User: The target is a DUF4177 domain-containing protein from Gemmataceae.

Target sequence: MLRYEYKVLTFYPRGLLLGSKLDTDKMEQVLNEWAEEGWRVLSIFTTQQHYSGTRQVVVILERPRSL

Starting antibody Fv, numbered sequentially along each of its heavy and light chains: VH: EVQLLESGPELVRLGASVKVSCKASGYDFTSSSMYWVKQSHGKSLEWIGYIKLLIDHTSYNQKFKGKATLTVDKSSSTAFMHLNSLTSEDSAVYYCARGDGLLFSSGGDHYWGQGTSVTVSS VL: DIVMTQAAPSVPVTPGESVSISCRSSKSIDDLEGPFYLYWFLQRPGQSPQLLIYRGSNRYSGVPDRFSGSGSGTAFTLRISKVEAEDVGVYYCMQNYMGKSTFGGGTKLDVK

Modelled complex:
């Protein structure tokens, strides 16, 4: 039976004007560093507060556990 | 110019400890990874472990858990490897090596230090 | 853990000839596009290792065209065409599937 472990990453868009920007180059680097450790993306979702746009980008990673 | 400068040769006693340093320059130390490799005389290379500074993650080869401890000082761009409870089997040349990603899955920069000879004597 | 084996500890060669150095892995390390996790290093006498080939067949910056990597599954080859005197040293294959790197035992190129 295959069991999984999970890791949660949070990225914060930043900006000085309306609409925030996510540093996708850094996000890619972080995801690839974890991918080398065997983690893969399971799910991505965002959080919001009112009309202010995206506050967080949450990435759930998974990796098989050794039995 | 990227450089990895390791500390000088060490002659140490059985049962003592040693700390090898690796001073990095010429690149963004905190967004990269530092690997440590052991080479005993006449033998192949062995990975000891690595620190991925971008994600604050340290991983060890199981063979070296309990023997080696890897740390960094970000302010001086220096990586350290501490070896405890030294035996004659720990006598080797120890290298630090920079790799971005997978020892370079992107084909990025790849550099090795000059090596630090550690000799354990009775 | 994946064991990397270089069966030949030494290969004699005459300058100007071509040579192949073999490496085998205990498990397949292929990705969709071939031996993605396979690397070759050269350690010249008295020097640190240096990268020659990454991801199976890609030459690292500054590596001459006479070096080429090939293979798939569990069998891999480094070919050196028209060997030169400066090619002397020990050649290591390495894999780092899932971040767990292991090296082959090395093959000394004995340039005569």
């Amino acid at each position: 039976m295959l069991r999984y472990e999970y890791k949660v990453l949070t990225f914060y868009p930043r900006g000085l004007l309306l609409g925030s920007k996510l540093d996708t180059d850094k996000m890619e680097q972080v995801l690839n560093e974890w991918a080398e450790e065997g983690w893969r993306v399971l799910s991505i979702f965002t959080t919001q507060q009112h009309y202010s746009g995206t506050r967080q980008v949450v990435v759930i990673l998974e990796r098989p556990r050794s039995l | 110019e990227v450089q990895l400068l390791e500390s000088g040769p060490e002659l140490v006693r059985l049962g003592a400890s040693v700390k090898v340093s690796c001073k990095a320059s010429g690149y963004d130390f905190t967004s990269s990874s530092m690997y440590w490799v052991k080479q005993s005389h006449g033998k192949s290379l062995e990975w000891i472990g690595y620190i991925k500074l971008l994600i604050d993650h340290t991983s060890y080869n199981q063979k070296f858990k309990g023997k080696a401890t890897l740390t960094v000082d970000k302010s001086s761009s220096t990586a350290f490897m501490h070896l405890n409870s030294l035996t004659s089997e720990d006598s080797a040349v120890y290298y630090c090596a920079r790799g971005d990603g997978l020892l370079f899955s992107s084909g990025g920069d790849h550099y090795w230090g000059q090596g630090t000879s550690v000799t354990v004597s009775s | 853990d994946i064991v990397m084996t270089q069966a030949a500890p030494s290969v004699p060669v005459t300058p100007g000839e071509s040579v192949s150095i073999s490496c085998r892995s205990s498990k397949s390390i292929d990705d969709l596009e071939g031996p993605f996790y396979l690397y070759w290093f050269l350690q010249r006498p008295g020097q640190s290792p240096q990268l020659l080939i990454y991801r199976g067949s890609n030459r690292y910056s500054g590596v001459p065209d006479r070096f080429s990597g090939s293979g798939s599954g569990t069998a891999f080859t480094l070919r050196i065409s028209k060997v030169e005197a400066e090619d002397v040293g020990v050649y290591y294959c390495m894999q780092n599937y899932m971040g767990k790197s292991t090296f082959g035992g090395g093959t000394k190129l004995d340039v005569k």

Reply: The structures and binding outcomes here are all predictions, with no measurements behind them.

User: What does heavy K52->R do as a first step?

Reply: It gives a large predicted loss. In CDR-H2, heavy K52 forms salt bridges with target E33, E36 and E37 and hydrogen-bonds to the E33 backbone. Arginine keeps the charge, yet the variant has no reliable binding pose, so its broader tip may fit this acidic cluster poorly. The starting design remains the parent sequence.

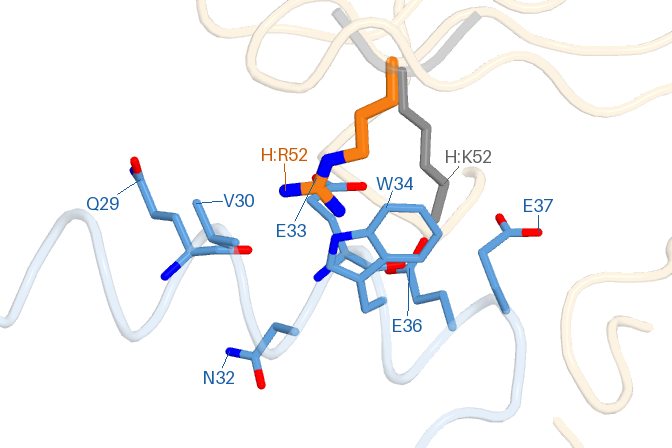
Heavy K52->R is overlaid on the parent pose near target E33, E36 and E37, with the old side chain gray, the new one orange and target residues blue. In every panel, a dashed line is a polar contact in that particular model; the text follows the consensus of the predictions, so the two can differ.

User: What about heavy K52->R + heavy I55->L + light M98->A + light G99->N?

Reply: This ranks far lower and is dropped. In the parent sequence, heavy I55 rests against target V30, E33 and W34, light M98 meets target G38, and light G99 shares a backbone hydrogen bond with target E36. The new contacts are uncertain. Heavy K52->R is damaging enough alone that the other swaps cannot be judged.

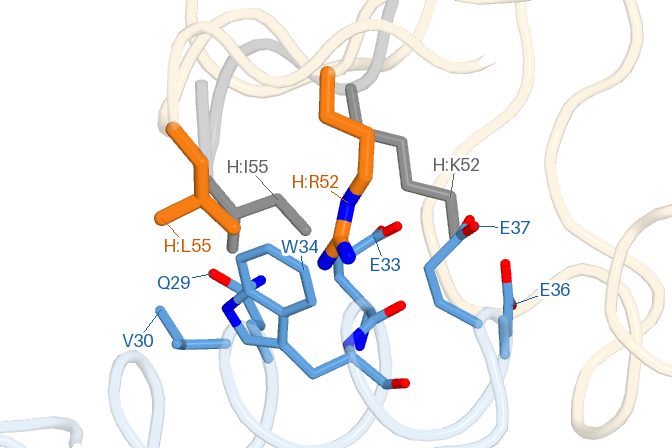
Heavy K52->R + heavy I55->L are overlaid on the parent pose beside target V30, E33, W34 and E37.

User: And heavy Y35->F + heavy I55->M?

Reply: Predicted affinity decreases sharply. Heavy Y35, which only grazes target E36, loses its hydroxyl, while the branched heavy I55 becomes longer and more flexible. Either could disturb the fit, but the complex is too uncertain to show which.

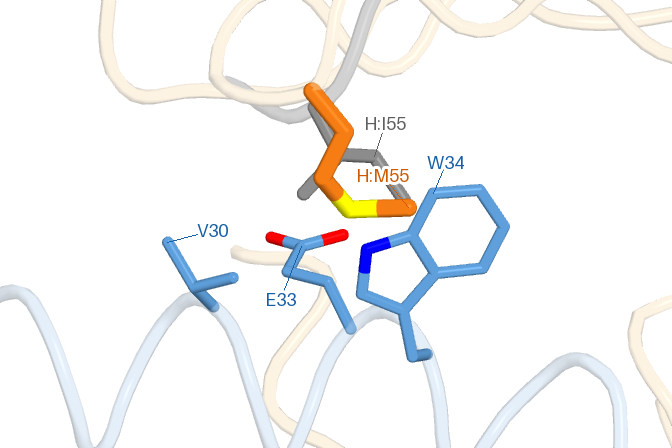
Heavy I55->M is shown with target V30, E33 and W34.

User: How does heavy Y35->N + heavy L54->D + heavy I55->V + heavy L102->F fare?

Reply: It is predicted to impair binding severely. Heavy L54 originally lies against target Q29 and V30, and heavy L102 contacts target E36, partly through a backbone hydrogen bond. Aspartate brings negative charge toward an acidic helix, and valine offers less packing surface. Both are plausible costs, though no dependable structure supports either explanation.

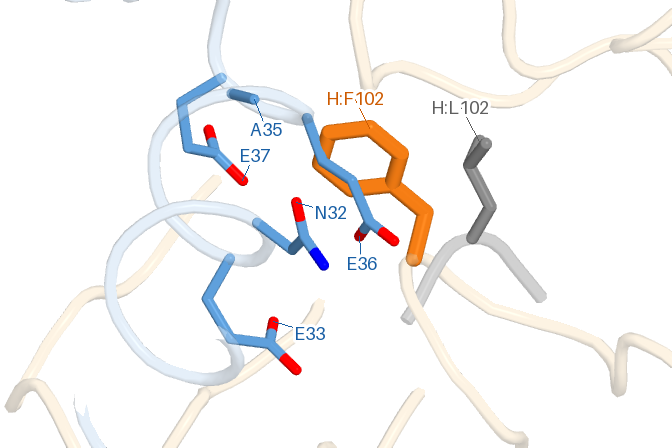
Heavy L102->F is overlaid on the parent pose near target N32, E33 and E36.

User: What happens with light E33->P + light M98->Q?

Reply: The pair is a predicted gain and becomes the parent sequence. Light E33 has no lasting target contact, whereas proline settles against target L2 and P64. Light Q98 trades methionine's contact with target G38 for a hydrogen bond to the target P64 backbone. Removing a negative charge near an acidic target may also help, but the swaps' contributions are not separated.

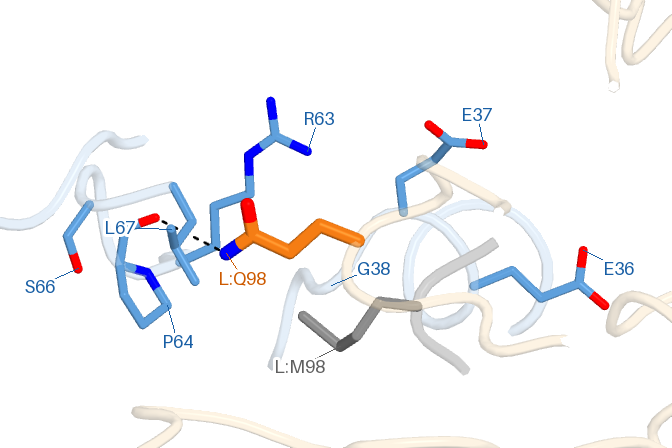
Light M98->Q is shown with target G38, R63 and P64.

User: What does heavy K52->H do?

Reply: It is predicted to be very harmful. Lysine's salt bridges to target E33, E36 and E37 give way to a complex that cannot be placed reliably. Histidine is shorter, more rigid and mostly neutral, so it probably cannot serve those glutamates in the same way.

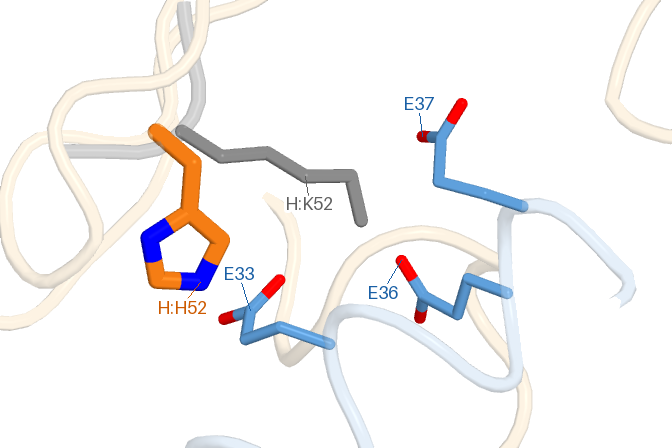
Heavy K52->H is overlaid on the parent pose beside target E33, E36 and E37.

User: And heavy G101->S + light K27->R?

Reply: This step ranks lower. Heavy S101 only brushes target E33 and E36, as glycine does, and light R27 adds just a glancing contact with target L67. Elsewhere, light P33 loses its packing against target L2. The contacts at the swapped positions do little to explain the result.

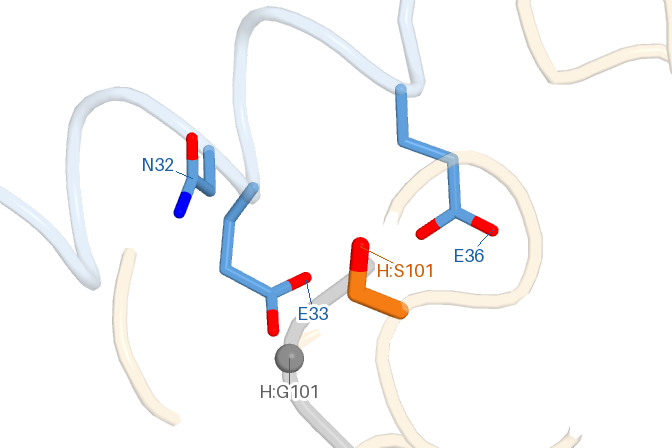
Heavy G101->S is shown with target N32, E33 and E36.

User: How about light K100->Q?

Reply: It is predicted to be harmless, ranking about level with the parent sequence. Neither side chain holds a steady contact with the target, which may be why. The swap is not carried forward.

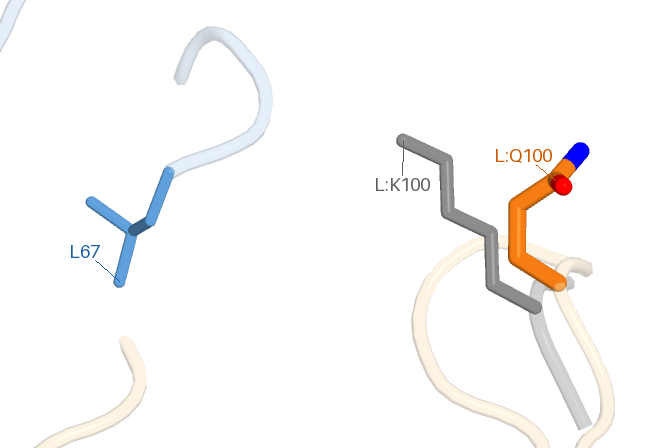
Light K100->Q is shown with target L67.

User: What comes of heavy Y50->H + heavy L54->H + light Q98->D + light K100->A?

Reply: A large predicted loss follows. In the parent sequence, heavy Y50 hydrogen-bonds to target E37, heavy L54 covers target Q29 and V30, and light Q98 bonds to the target P64 backbone; light K100 has no regular partner. Aspartate cannot donate glutamine's hydrogen bond, and histidine makes heavy position 54 more polar. With no trustworthy pose, however, no single swap can be blamed.

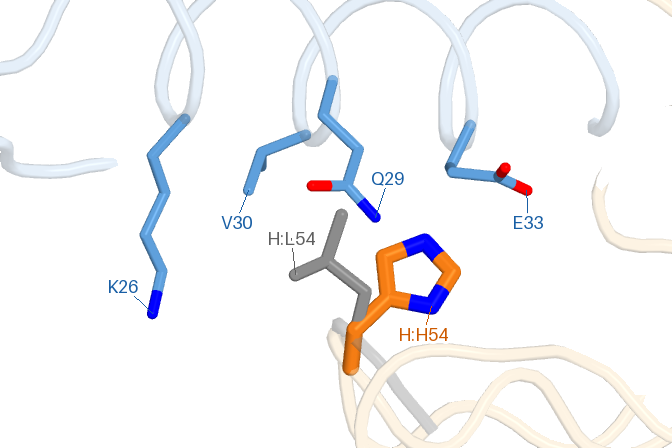
Heavy L54->H is shown with target K26, Q29, V30 and E33.

User: What about light Q98->E alone?

Reply: Predicted affinity decreases. Glutamate has nearly glutamine's shape but lacks its amide donor, which probably explains why the bond to the target P64 backbone disappears with nothing in its place. Light P33 also loses target L2 and P64, and heavy K52 loses its salt bridge to target E33.

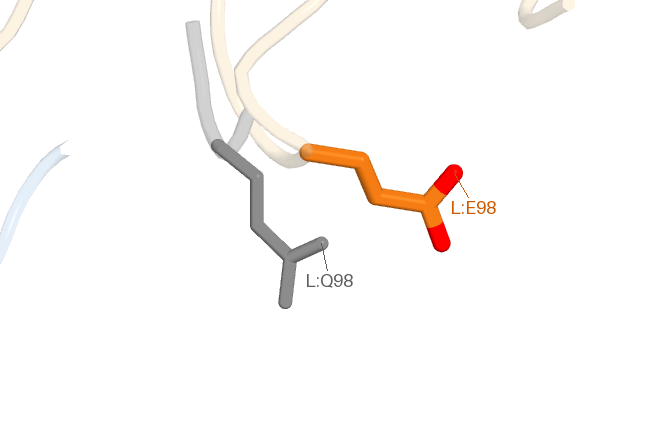
Light Q98->E is shown with the parent binder overlaid on the new pose and no target residue near enough to draw.

User: And heavy Y50->H alone?

Reply: This is predicted to improve binding, and it joins the parent sequence. Histidine keeps the hydrogen bond to target E37 while giving up tyrosine's packing there. Heavy F104 gains contact with target N32, and light Q98 with target G38 and R63, although light P33 leaves target L2 and P64. The smaller ring may let the interface settle differently. The result also suggests that this swap does not by itself explain the earlier combined loss.

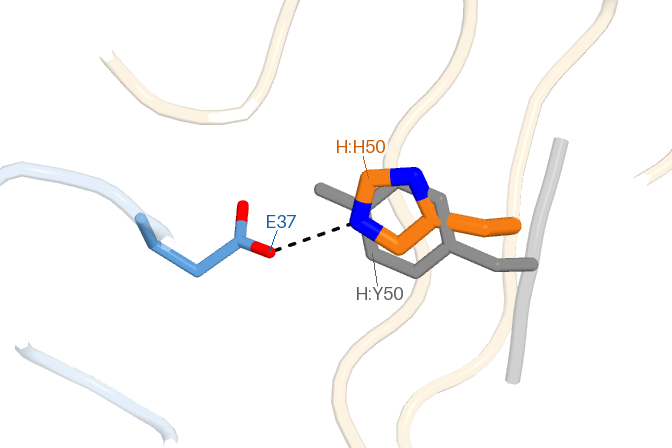
Heavy Y50->H is shown with target E37.

User: What does heavy K52->N give?

Reply: It ranks far lower. Lysine lies along target E33 and E37 and pairs with both, as well as with E36, while the asparagine variant has no dependable pose. A short, neutral amide probably replaces neither the charge nor the packing.

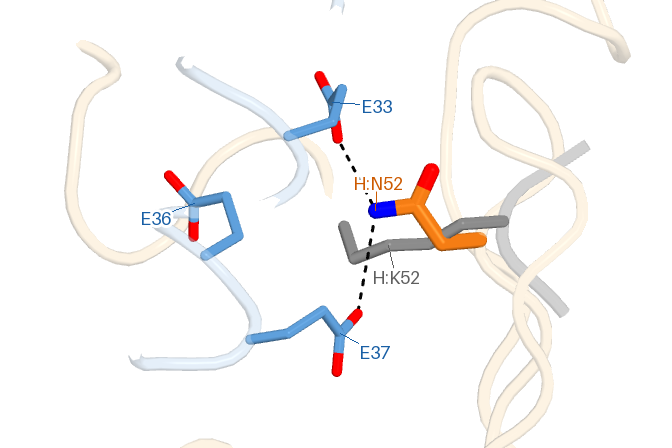
Heavy K52->N is shown with target E33, E36 and E37.

User: How does heavy L54->F + heavy L102->R + heavy F104->R + light I29->S fare?

Reply: Predicted affinity increases, and all four swaps enter the parent sequence. Heavy F54 keeps leucine's contacts with target Q29 and V30 and reaches K26 in place of E33. Heavy R104 exchanges phenylalanine's packing against target N32 and E36 for salt bridges with D25 and E28. Heavy position 102 only skims target E36 before and after, and light position 29 has no steady contact either way.

Elsewhere, the heavy S31 backbone gains a hydrogen bond to target Q29, light P33 regains target L2 and P64, and heavy K52 loses its salt bridge to target E33. The new charge pairs and the broader ring at heavy position 54 are plausible contributors, but neither is isolated.

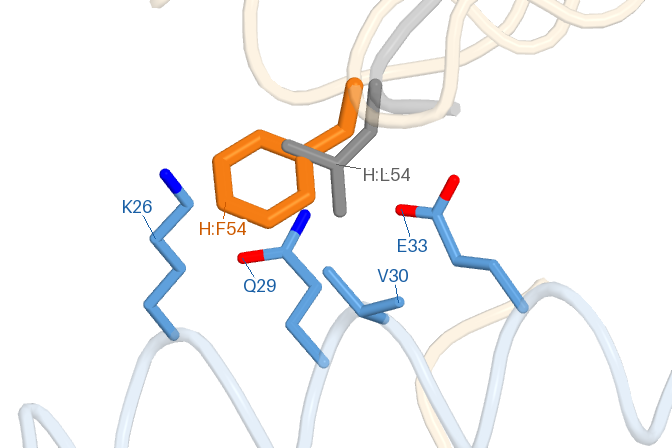
Heavy L54->F is shown with target K26, Q29, V30 and E33.

User: What about heavy D100->L?

Reply: Predicted binding is essentially unchanged, and the parent sequence stays. Aspartate has only a marginal contact with target E36 and leucine has no steady one, so this side chain seems to contribute little.

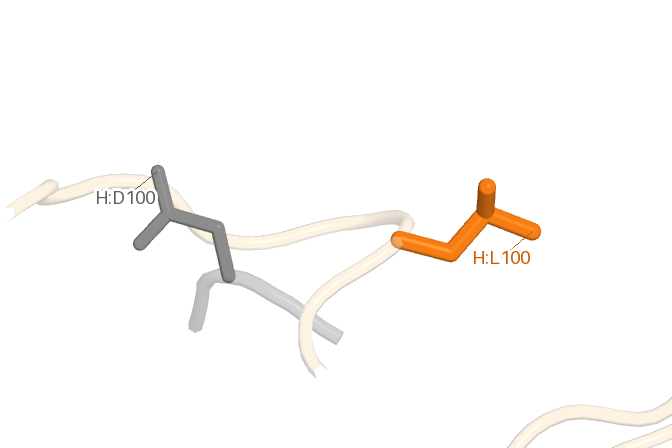
Heavy D100->L is shown with the parent binder overlaid on the new pose and no target residue within drawing range.

User: And heavy K52->I?

Reply: It is predicted to be harmful. Isoleucine packs against target E33 and E37 but cannot make lysine's salt bridges to E36 and E37. Also lost are the heavy S31 bond to target Q29, the heavy L103 contact with target N32, and the heavy R104 salt bridge to target E28. The drop is milder than for the other swaps here, perhaps because some packing survives or because this parent sequence has more support elsewhere.

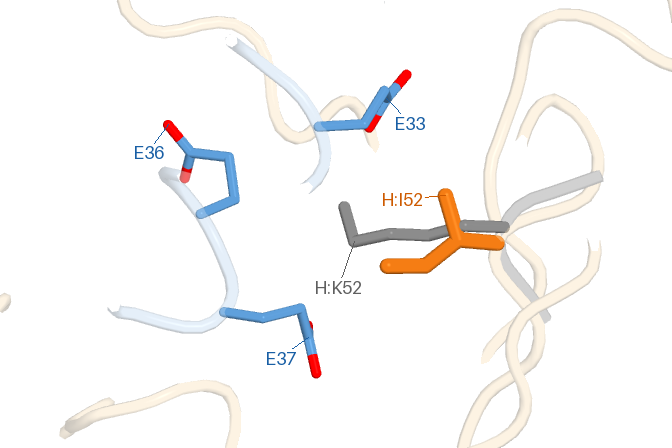
Heavy K52->I is shown with target E33, E36 and E37.

User: Which design ranks highest overall?

Reply: It is the one carrying heavy Y50->H + heavy L54->F + heavy L102->R + heavy F104->R + light I29->S + light E33->P + light M98->Q. It shows a large predicted gain over the start, with a confidently modelled interface.

Final sequence: VH: EVQLLESGPELVRLGASVKVSCKASGYDFTSSSMYWVKQSHGKSLEWIGHIKLFIDHTSYNQKFKGKATLTVDKSSSTAFMHLNSLTSEDSAVYYCARGDGRLRSSGGDHYWGQGTSVTVSS VL: DIVMTQAAPSVPVTPGESVSISCRSSKSSDDLPGPFYLYWFLQRPGQSPQLLIYRGSNRYSGVPDRFSGSGSGTAFTLRISKVEAEDVGVYYCMQNYQGKSTFGGGTKLDVK

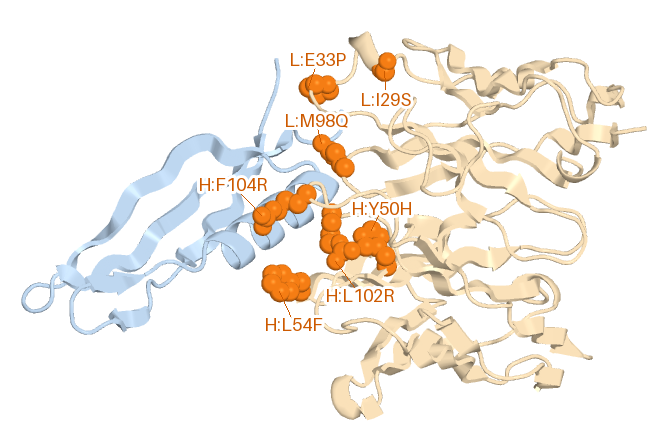
The whole final complex is shown with the target pale blue, the binder pale orange and the side chains that differ from the start as orange spheres.

User: What does this target want from a binder?

Reply: The predictions favor positive charges and hydrogen-bond donors placed along its acidic helix. Heavy K52 pairs with target E36 and E37, heavy R104 with target D25 and E28, and light R55 with target E36. Heavy H50 and H57 both hydrogen-bond to target E37, with histidine preferred over tyrosine at heavy position 50.

Beside those charges, the favored design has nonpolar packing: heavy F54 against target K26, Q29 and V30, heavy I55 against target V30, E33 and W34, and heavy L103 against target N32. Beyond the helix, light P33 meets target L2 and P64, and light Q98 offers a neutral amide to the target P64 backbone. Backbone bonds from heavy S31 to target Q29 and from light G99 to target E36 complete the interface.

The predictions argue against replacing heavy K52, even with arginine, and against an acidic side chain at light position 98. Swaps at heavy Y35, heavy I55 and light G99, and polar ones at heavy position 54, appear only in losing combinations, so caution there is less firmly grounded. The single swaps at heavy D100 and light K100, which scarcely engage the target, make little predicted difference.